The site on this DUF883 domain-containing protein posed the problem of gripping a largely helical, largely polar surface. Acids, amides and hydroxyls were interspersed with a few alanines, a histidine and an arginine, and any polar group that a binder covers must give up some of its water.

Target sequence: MQDQQLKQRIATLEQAADDAKRACQNAGQVAQDLKECVTNLHSQASAAKHATEGQQSATQDSLRQDLLQLEETADRAMQACRSAGNVDPRLQQAIQRAHAEASSLKKELMQAA

The starting design was a 76-residue minibinder that met the site mainly through its second helix.

Starting sequence: SRIARRIAELDAEKQRINSELSRLHSELHRLEASGEGSPAEIARIPAEIRRLYREMLAAISEASRLRNELARLQAQ

Backbone model:
């Protein structure tokens, strides 16, 4: 995967995580563990995006590790949505997008290895 | 109750981990911007950050499990 495409894909992932955080903040009642998972997801996605934009380029191995953890965090957020029930559809959809993007990009980077 | 105390301990642990994550992200940014960090220092900080995210997810999961258990016991 070309470096510019990788940066764009991680930026798309970070946008989905940011959308989830904003949806979480705008929703009325959100379960504590769901809020914490979404906050953690956004922090990780922001860090991954920053790593692709810094003066020292992230290695593909470190990005694979970041994406594995992002996928796990998004999966936990989806589990929290299922457990809480009645979750705002915008929040659910943003989490699903973040998970899908992390999973897809992780698989592409693992295949390129 | 003992379950409620354990949940509070996990919440405190999550706060400590968040504080440490914030500190490590700031330190990494500073080292990258200044150029002062050795390659070993700059490599070590992301590994520590990843370890802390794993610990955070574990604490979130356990607190969620315990909150569900407490709710079940209180409904009886």
């Amino acid at each position: 995967m070309q470096d510019q495409q990788l940066k764009q894909r991680i930026a798309t992932l970070e946008q989905a995580a940011d959308d989830a955080k904003r949806a979480c903040q705008n929703a009325g009642q959100v379960a504590q563990d769901l809020k914490e998972c979404v906050t953690n997801l956004h922090s990780q996605a922001s860090a991954a995006k920053h790593a692709t934009e810094g003066q020292q380029s992230a290695t593909q191995d470190s990005l694979r590790q970041d994406l594995l953890q992002l996928e796990e965090t998004a999966d936990r957020a989806m589990q929290a949505c299922r457990s809480a029930g009645n979750v705002d559809p915008r929040l659910q959809q943003a989490i699903q997008r973040a998970h899908a993007e992390a999973s897809s990009l992780k698989k592409e980077l693992m295949q390129a290895a | 109750s003992r379950i409620a105390r354990r949940i509070a301990e996990l919440d405190a642990e999550k706060q400590r981990i968040n504080s440490e994550l914030s500190r490590l992200h700031s330190e990494l940014h500073r080292l990258e911007a200044s150029g002062e960090g050795s390659p070993a220092e700059i490599a070590r900080i992301p590994a520590e950050i990843r370890r802390l995210y794993r610990e955070m997810l574990a604490a979130i999961s356990e607190a969620s499990r315990l909150r569900n258990e407490l709710a079940r016991l209180q409904a009886q």

However plausible they look, the structures and binding effects described here were all computed, and none was measured.

## Mutant 1: Leu57Glu

Versus the running best, at this point the starting design, Leu57Glu was predicted to bind far worse. Leu57, on the binder's second helix, had rested against the target's Glu72 and Thr73, and with glutamate there no reliable binding arrangement emerged. The swap probably traded useful nonpolar packing for repulsion between two acids. Leucine stayed.

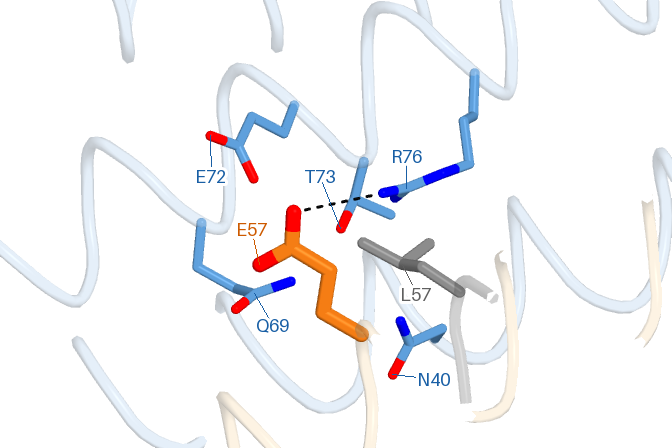
Leu57Glu, with the old side chain in gray, the new one in orange, and target residues including Glu72, Thr73 and Arg76 in blue. Each close-up shows one of several predicted models, with close polar atoms joined by dashes; only those that persist from model to model count as bonds in the text.

## Mutant 2: Ala33His

Bearing the Ala33His swap, the binder held the target with essentially unchanged predicted strength. Neither side chain at this first-helix position made a lasting contact with the target, so the ring apparently had nothing to offer. Alanine was retained.

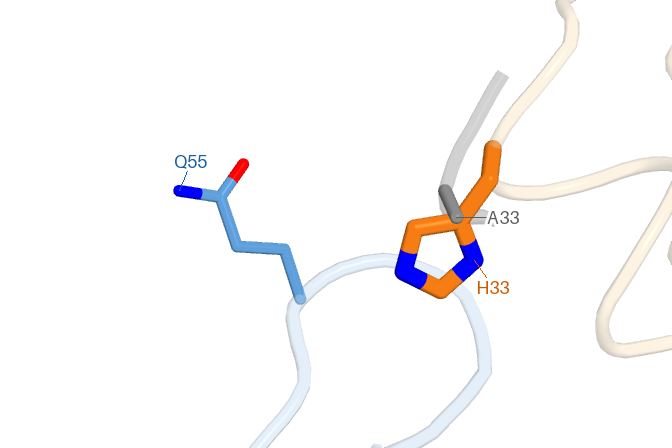
Ala33His, shown with the target's Gln55.

## Mutant 3: Tyr53Asn

Given Tyr53Asn, the binder was expected to bind the target far better. The tyrosine, on the second helix, had leaned on the target's Gln44. Asparagine kept that contact while also packing against the target's Ser43 and hydrogen bonding to it. Elsewhere, the binder's His25 gained a hydrogen bond to the same serine, and its Ile60 settled against the target's Cys37 and Asn40.

Replacing a bulky ring with a short amide may have let both helices seat more closely, besides giving the serine hydroxyl a partner. This mutant became the running best.

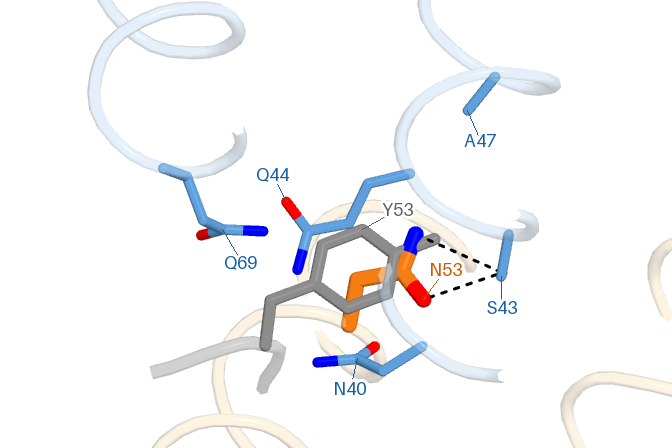
Tyr53Asn among the target's Asn40, Ser43, Gln44, Ala47 and Gln69.

## Mutant 4: Leu21Ile

Next to the running best, the Leu21Ile mutant was modelled as binding worse. Both side chains, on the first helix, only grazed the target's Ser43, so the contacts did not explain the loss. Isoleucine branches close to the backbone and may have suited the helix less well. The swap was dropped.

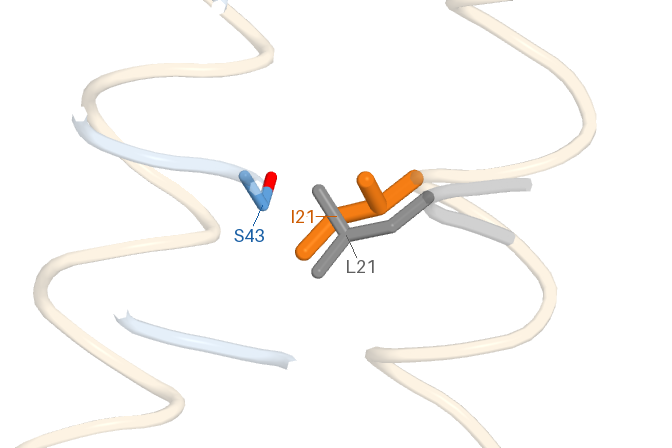
Leu21Ile beside the target's Ser43.

## Mutant 5: Ile42Leu

When the Ile42Leu mutant was set against the running best, its computed binding was superior. Ile42, on the binder's second helix, had by now only brushed the target's Gln56, and leucine made no persistent contact at all. The gain thus had no evident source at the interface, though leucine's greater preference for helices could have helped. The swap was carried forward alongside Tyr53Asn.

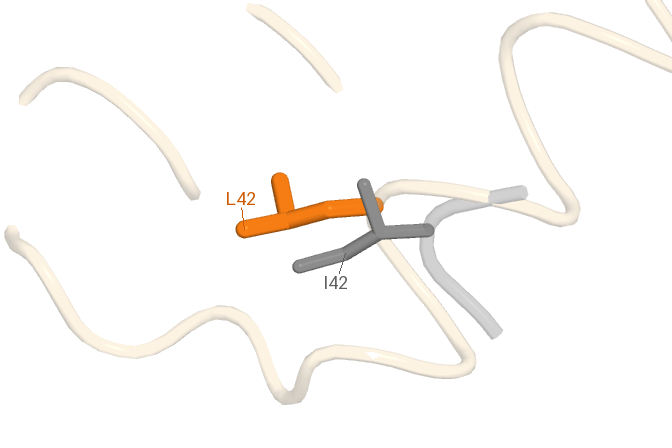
Ile42Leu, with no target residue near enough to be drawn.

## Mutant 6: Asn53Ser

Compared with the running best, Asn53Ser bound far worse in the prediction. Serine still touched the target's Gln44, and its backbone hydrogen bonded to the target's Asn40. Gone, however, were the asparagine's packing against the target's Ser43 and its hydrogen bonds to that residue's side chain and backbone. Serine was probably too short to span the gap, and asparagine remained.

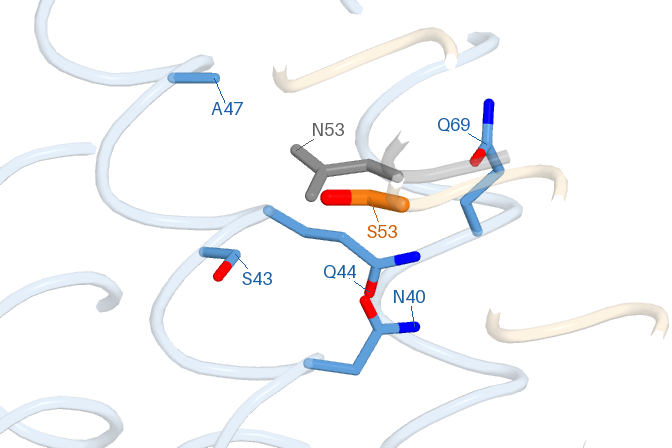
Asn53Ser, with target residues including Asn40, Ser43 and Gln44.

## Mutant 7: Lys14Gly

With Lys14Gly, the binder's predicted grip was about the same. The lysine, on the first helix, had lain against the target's Glu36 and formed a salt bridge with it. Glycine did neither, although the binder's Met56 now packed against that glutamate. The new contact may have compensated, or the salt bridge may have been worth little, as is common for ion pairs exposed to water. Lysine was kept.

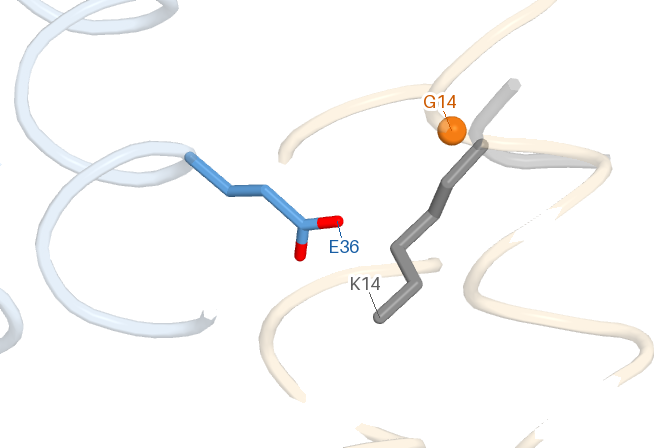
Lys14Gly, shown with the target's Glu36.

## Mutant 8: Leu28His

Once given Leu28His, the binder was expected to bind far worse. Leucine and histidine both reached from the first helix to the target's His50, so no lost contact accounted for the drop. Possibly the polar imidazole paid more for shedding water than it recovered in packing. The running best kept its leucine.

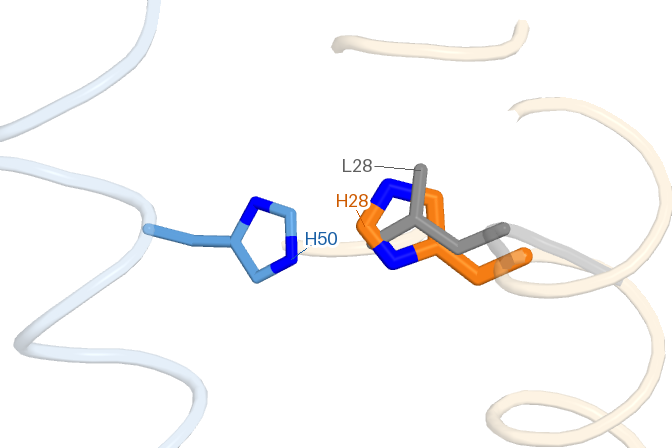
Leu28His next to the target's His50.

## Mutant 9: Asn53Leu

Beside the running best, the Asn53Leu mutant was computed to bind far worse. Leucine still lay against the target's Ser43 and Gln44, and its backbone hydrogen bonded to the target's Gln69, but the hydrogen bonds to the serine disappeared. The binder's His25 also let go of that serine, and its Leu57 lost contact with the target's Gln69. Because leucine is close to asparagine in size, the result suggested that filling the space was not enough without a polar tip. The swap was discarded.

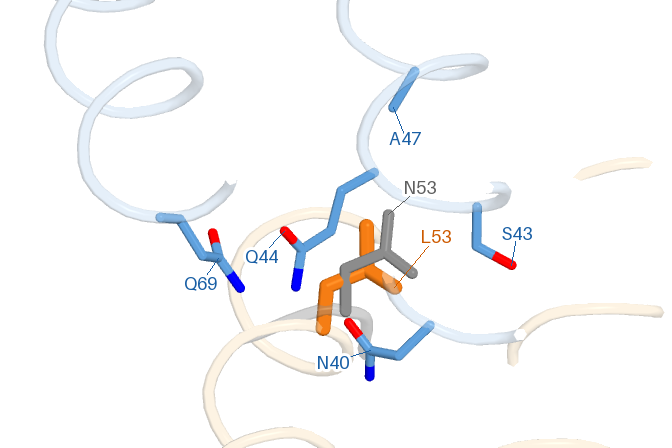
Asn53Leu, with target residues including Ser43, Gln44 and Gln69.

## Mutant 10: Pro46Leu

Weighed against the running best, the Pro46Leu mutant came out ahead in predicted binding. The proline, in the second helix, had touched the target's His50, whereas leucine covered the target's Ala47 and Ala51. The binder's Arg50 also gained a hydrogen bond to the backbone of Ser57, in a target loop.

Two alanines a helical turn apart offer a shallow nonpolar patch, a natural seat for leucine. Removing proline may also have steadied the helix, and the swap could not separate these effects. It joined the running best.

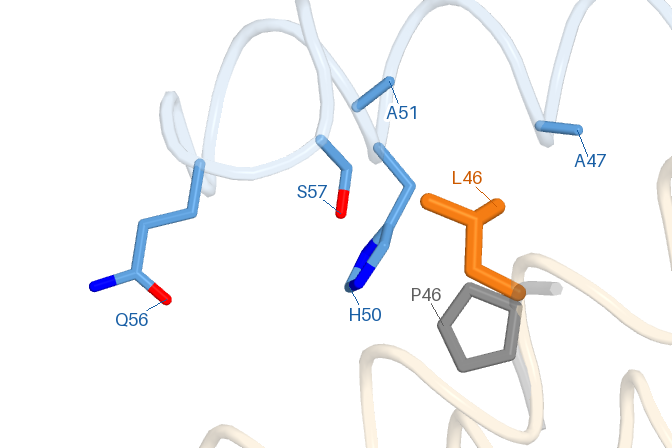
Pro46Leu among the target's Ala47, His50, Ala51, Gln56 and Ser57.

## Mutant 11: Leu46His

Versus the new running best, Leu46His was predicted to bind far worse. Histidine covered the same two alanines, but other contacts shifted. The binder's Arg50 lost its bond to the target's Ser57, its Asn53 stopped packing against the target's Ser43, and its Ile60 left the target's Asn40. New contacts from the binder's Arg50 and Asn53 to the target's Gln69 and Asn40, respectively, evidently did not make up the difference. Alanine methyl groups cannot satisfy a polar ring, which probably made histidine a poor match. Leucine stayed.

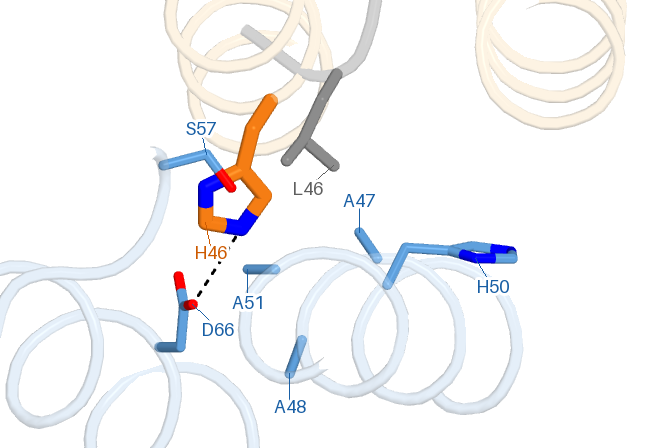
Leu46His, with target residues including Ala47, Ala51 and Ser57.

## Mutant 12: Arg54Phe

Carrying Arg54Phe, the binder showed much the same modelled affinity. Arginine and phenylalanine alike only skimmed the target's Gln69 from the second helix, which was presumably why exchanging a charge for an aromatic ring mattered so little. The swap was not adopted.

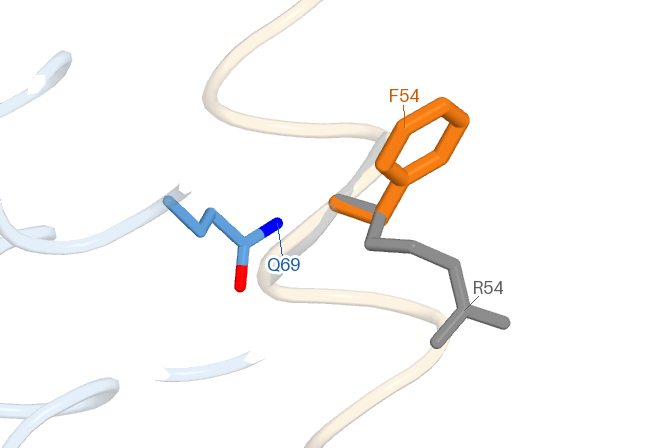
Arg54Phe beside the target's Gln69.

## Mutant 13: Asn53Asp

Given Asn53Asp, the binder was expected to bind about as well as before. Aspartate preserved the packing against the target's Ser43 and Gln44 and the hydrogen bond to the serine side chain. It lost the bond to that serine's backbone, while its own backbone bonded to the target's Asn40. A side chain with asparagine's reach that could still accept a hydrogen bond from the hydroxyl seemed sufficient. The running best kept asparagine.

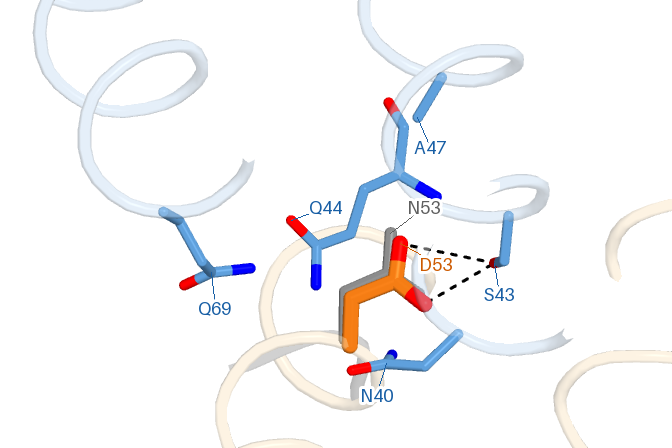
Asn53Asp, with target residues including Asn40, Ser43 and Gln44.

## Mutant 14: Arg54Ser

Next to the running best, the Arg54Ser mutant was predicted to bind about equally well. Serine, like arginine, made only glancing contact with the target's Gln69. The hydrogen bond from the binder's Arg50 to the target's Ser57 backbone vanished without evident cost, suggesting that it contributed little. Arginine remained at position 54.

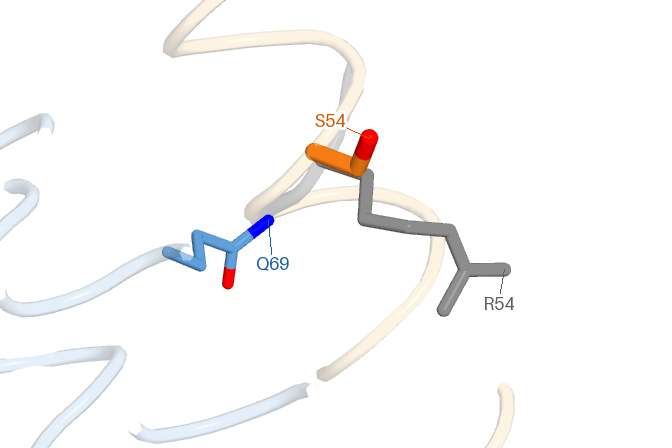
Arg54Ser, shown with the target's Gln69.

## Mutant 15: Asn53Gln

When the Asn53Gln mutant was set against the running best, its computed binding was inferior. Glutamine kept the hydrogen bonds to the target's Ser43 and the contact with its Gln44, but no longer packed against the serine. Its backbone bonded to the target's Asn40, and the binder's Arg54 settled onto the target's Gln69. Meanwhile, the binder's Ile60 and Arg50 lost hold of the target's Asn40 and Ser57, respectively.

The amide chemistry was unchanged, so the extra methylene had probably loosened the fit between the helices. The swap was set aside.

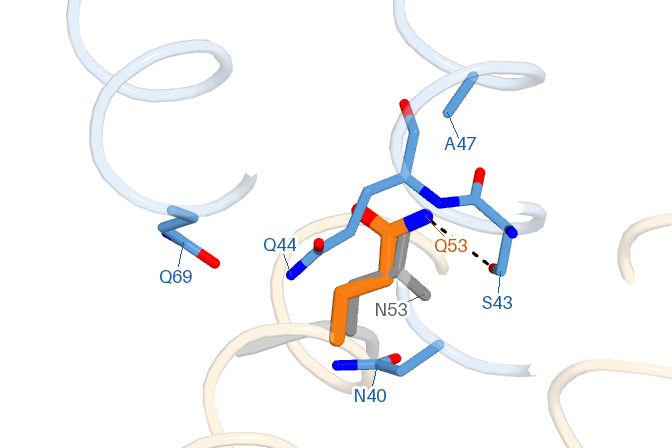
Asn53Gln among the target's Asn40, Ser43, Gln44, Ala47 and Gln69.

## Mutant 16: Glu32Ser

Bearing Glu32Ser, the binder had roughly unchanged predicted affinity. The glutamate, on the first helix, had hydrogen bonded to the target's His50, whereas serine found no stable partner on the target. The bond between the binder's Arg50 and the target's Ser57 was again absent. Water may have replaced both at little cost. Glutamate was retained.

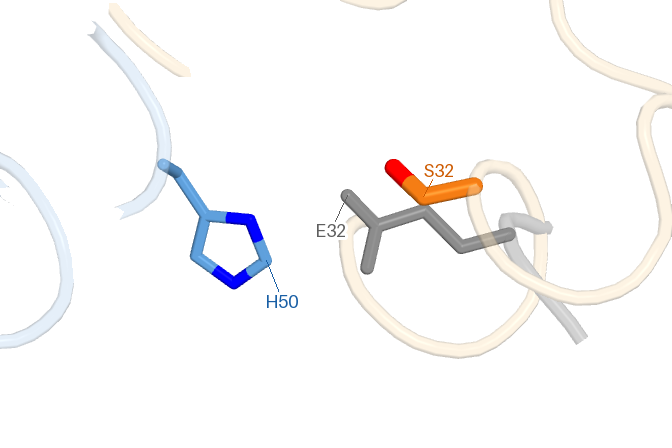
Glu32Ser, shown with the target's His50.

## Mutant 17: Leu28Tyr

With Leu28Tyr in place, the binder was expected to bind much as it had. Tyrosine rested on the target's His50 just as leucine did, while the binder's Glu32 lost its hydrogen bond to that histidine and came near the like-charged Glu53 of the target. Since a large ring was tolerated here, histidine's earlier penalty probably reflected its polarity more than its bulk. Leucine was kept.

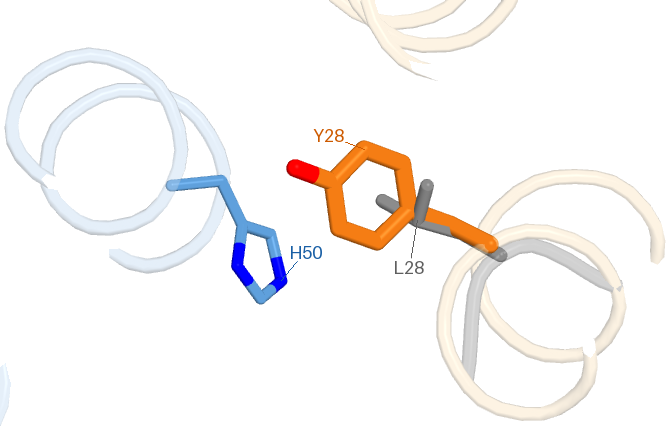
Leu28Tyr beside the target's His50.

## The best design and what the target wanted

The best design overall was mutant 10, carrying Ile42Leu + Pro46Leu + Tyr53Asn. It was predicted to bind far better than the starting design, and its interface was modelled with confidence.

Final sequence: SRIARRIAELDAEKQRINSELSRLHSELHRLEASGEGSPAELARILAEIRRLNREMLAAISEASRLRNELARLQAQ

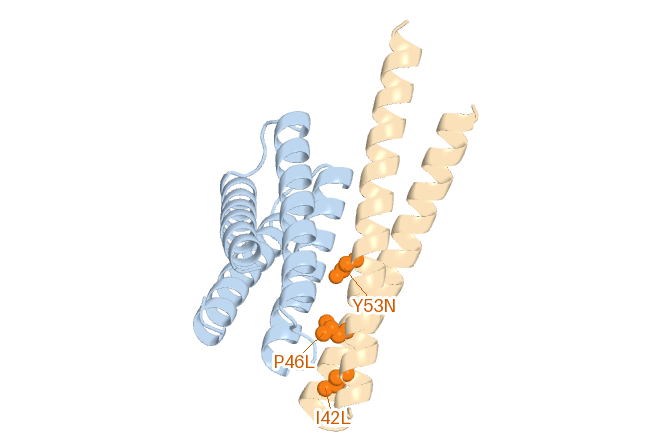
The whole final complex, with the target in pale blue, the binder in pale orange and the side chains changed by Ile42Leu + Pro46Leu + Tyr53Asn as orange spheres.

The predictions favored a closely fitted polar center flanked by nonpolar packing. At binder position 53 they called for asparagine or aspartate, whose length appeared suited to hydrogen bonding with the target's Ser43 while packing against it. Glutamine fared worse, and serine, leucine and tyrosine, none of which made that bond, fared far worse.

Around that center, they favored leucine at binder position 46 over the target's Ala47 and Ala51, leucine at 57 against the target's Glu72 and Thr73, and leucine or tyrosine at 28 against the target's His50. The choices to avoid were histidine at 28 or 46, proline at 46 and glutamate at 57. Leucine was also preferred to isoleucine at 21 and 42, for reasons the contacts did not reveal.

The binder's His25, Arg50, Met56, Ile60 and Ser61 contributed further contacts but were never swapped, so their preferences remained unknown. Positions 14, 32, 33 and 54 tolerated the swaps tried, even where a salt bridge or hydrogen bond was lost. Predicted binding depended much more on giving the target's Ser43 a short polar partner and keeping the packing on either side of it largely hydrophobic.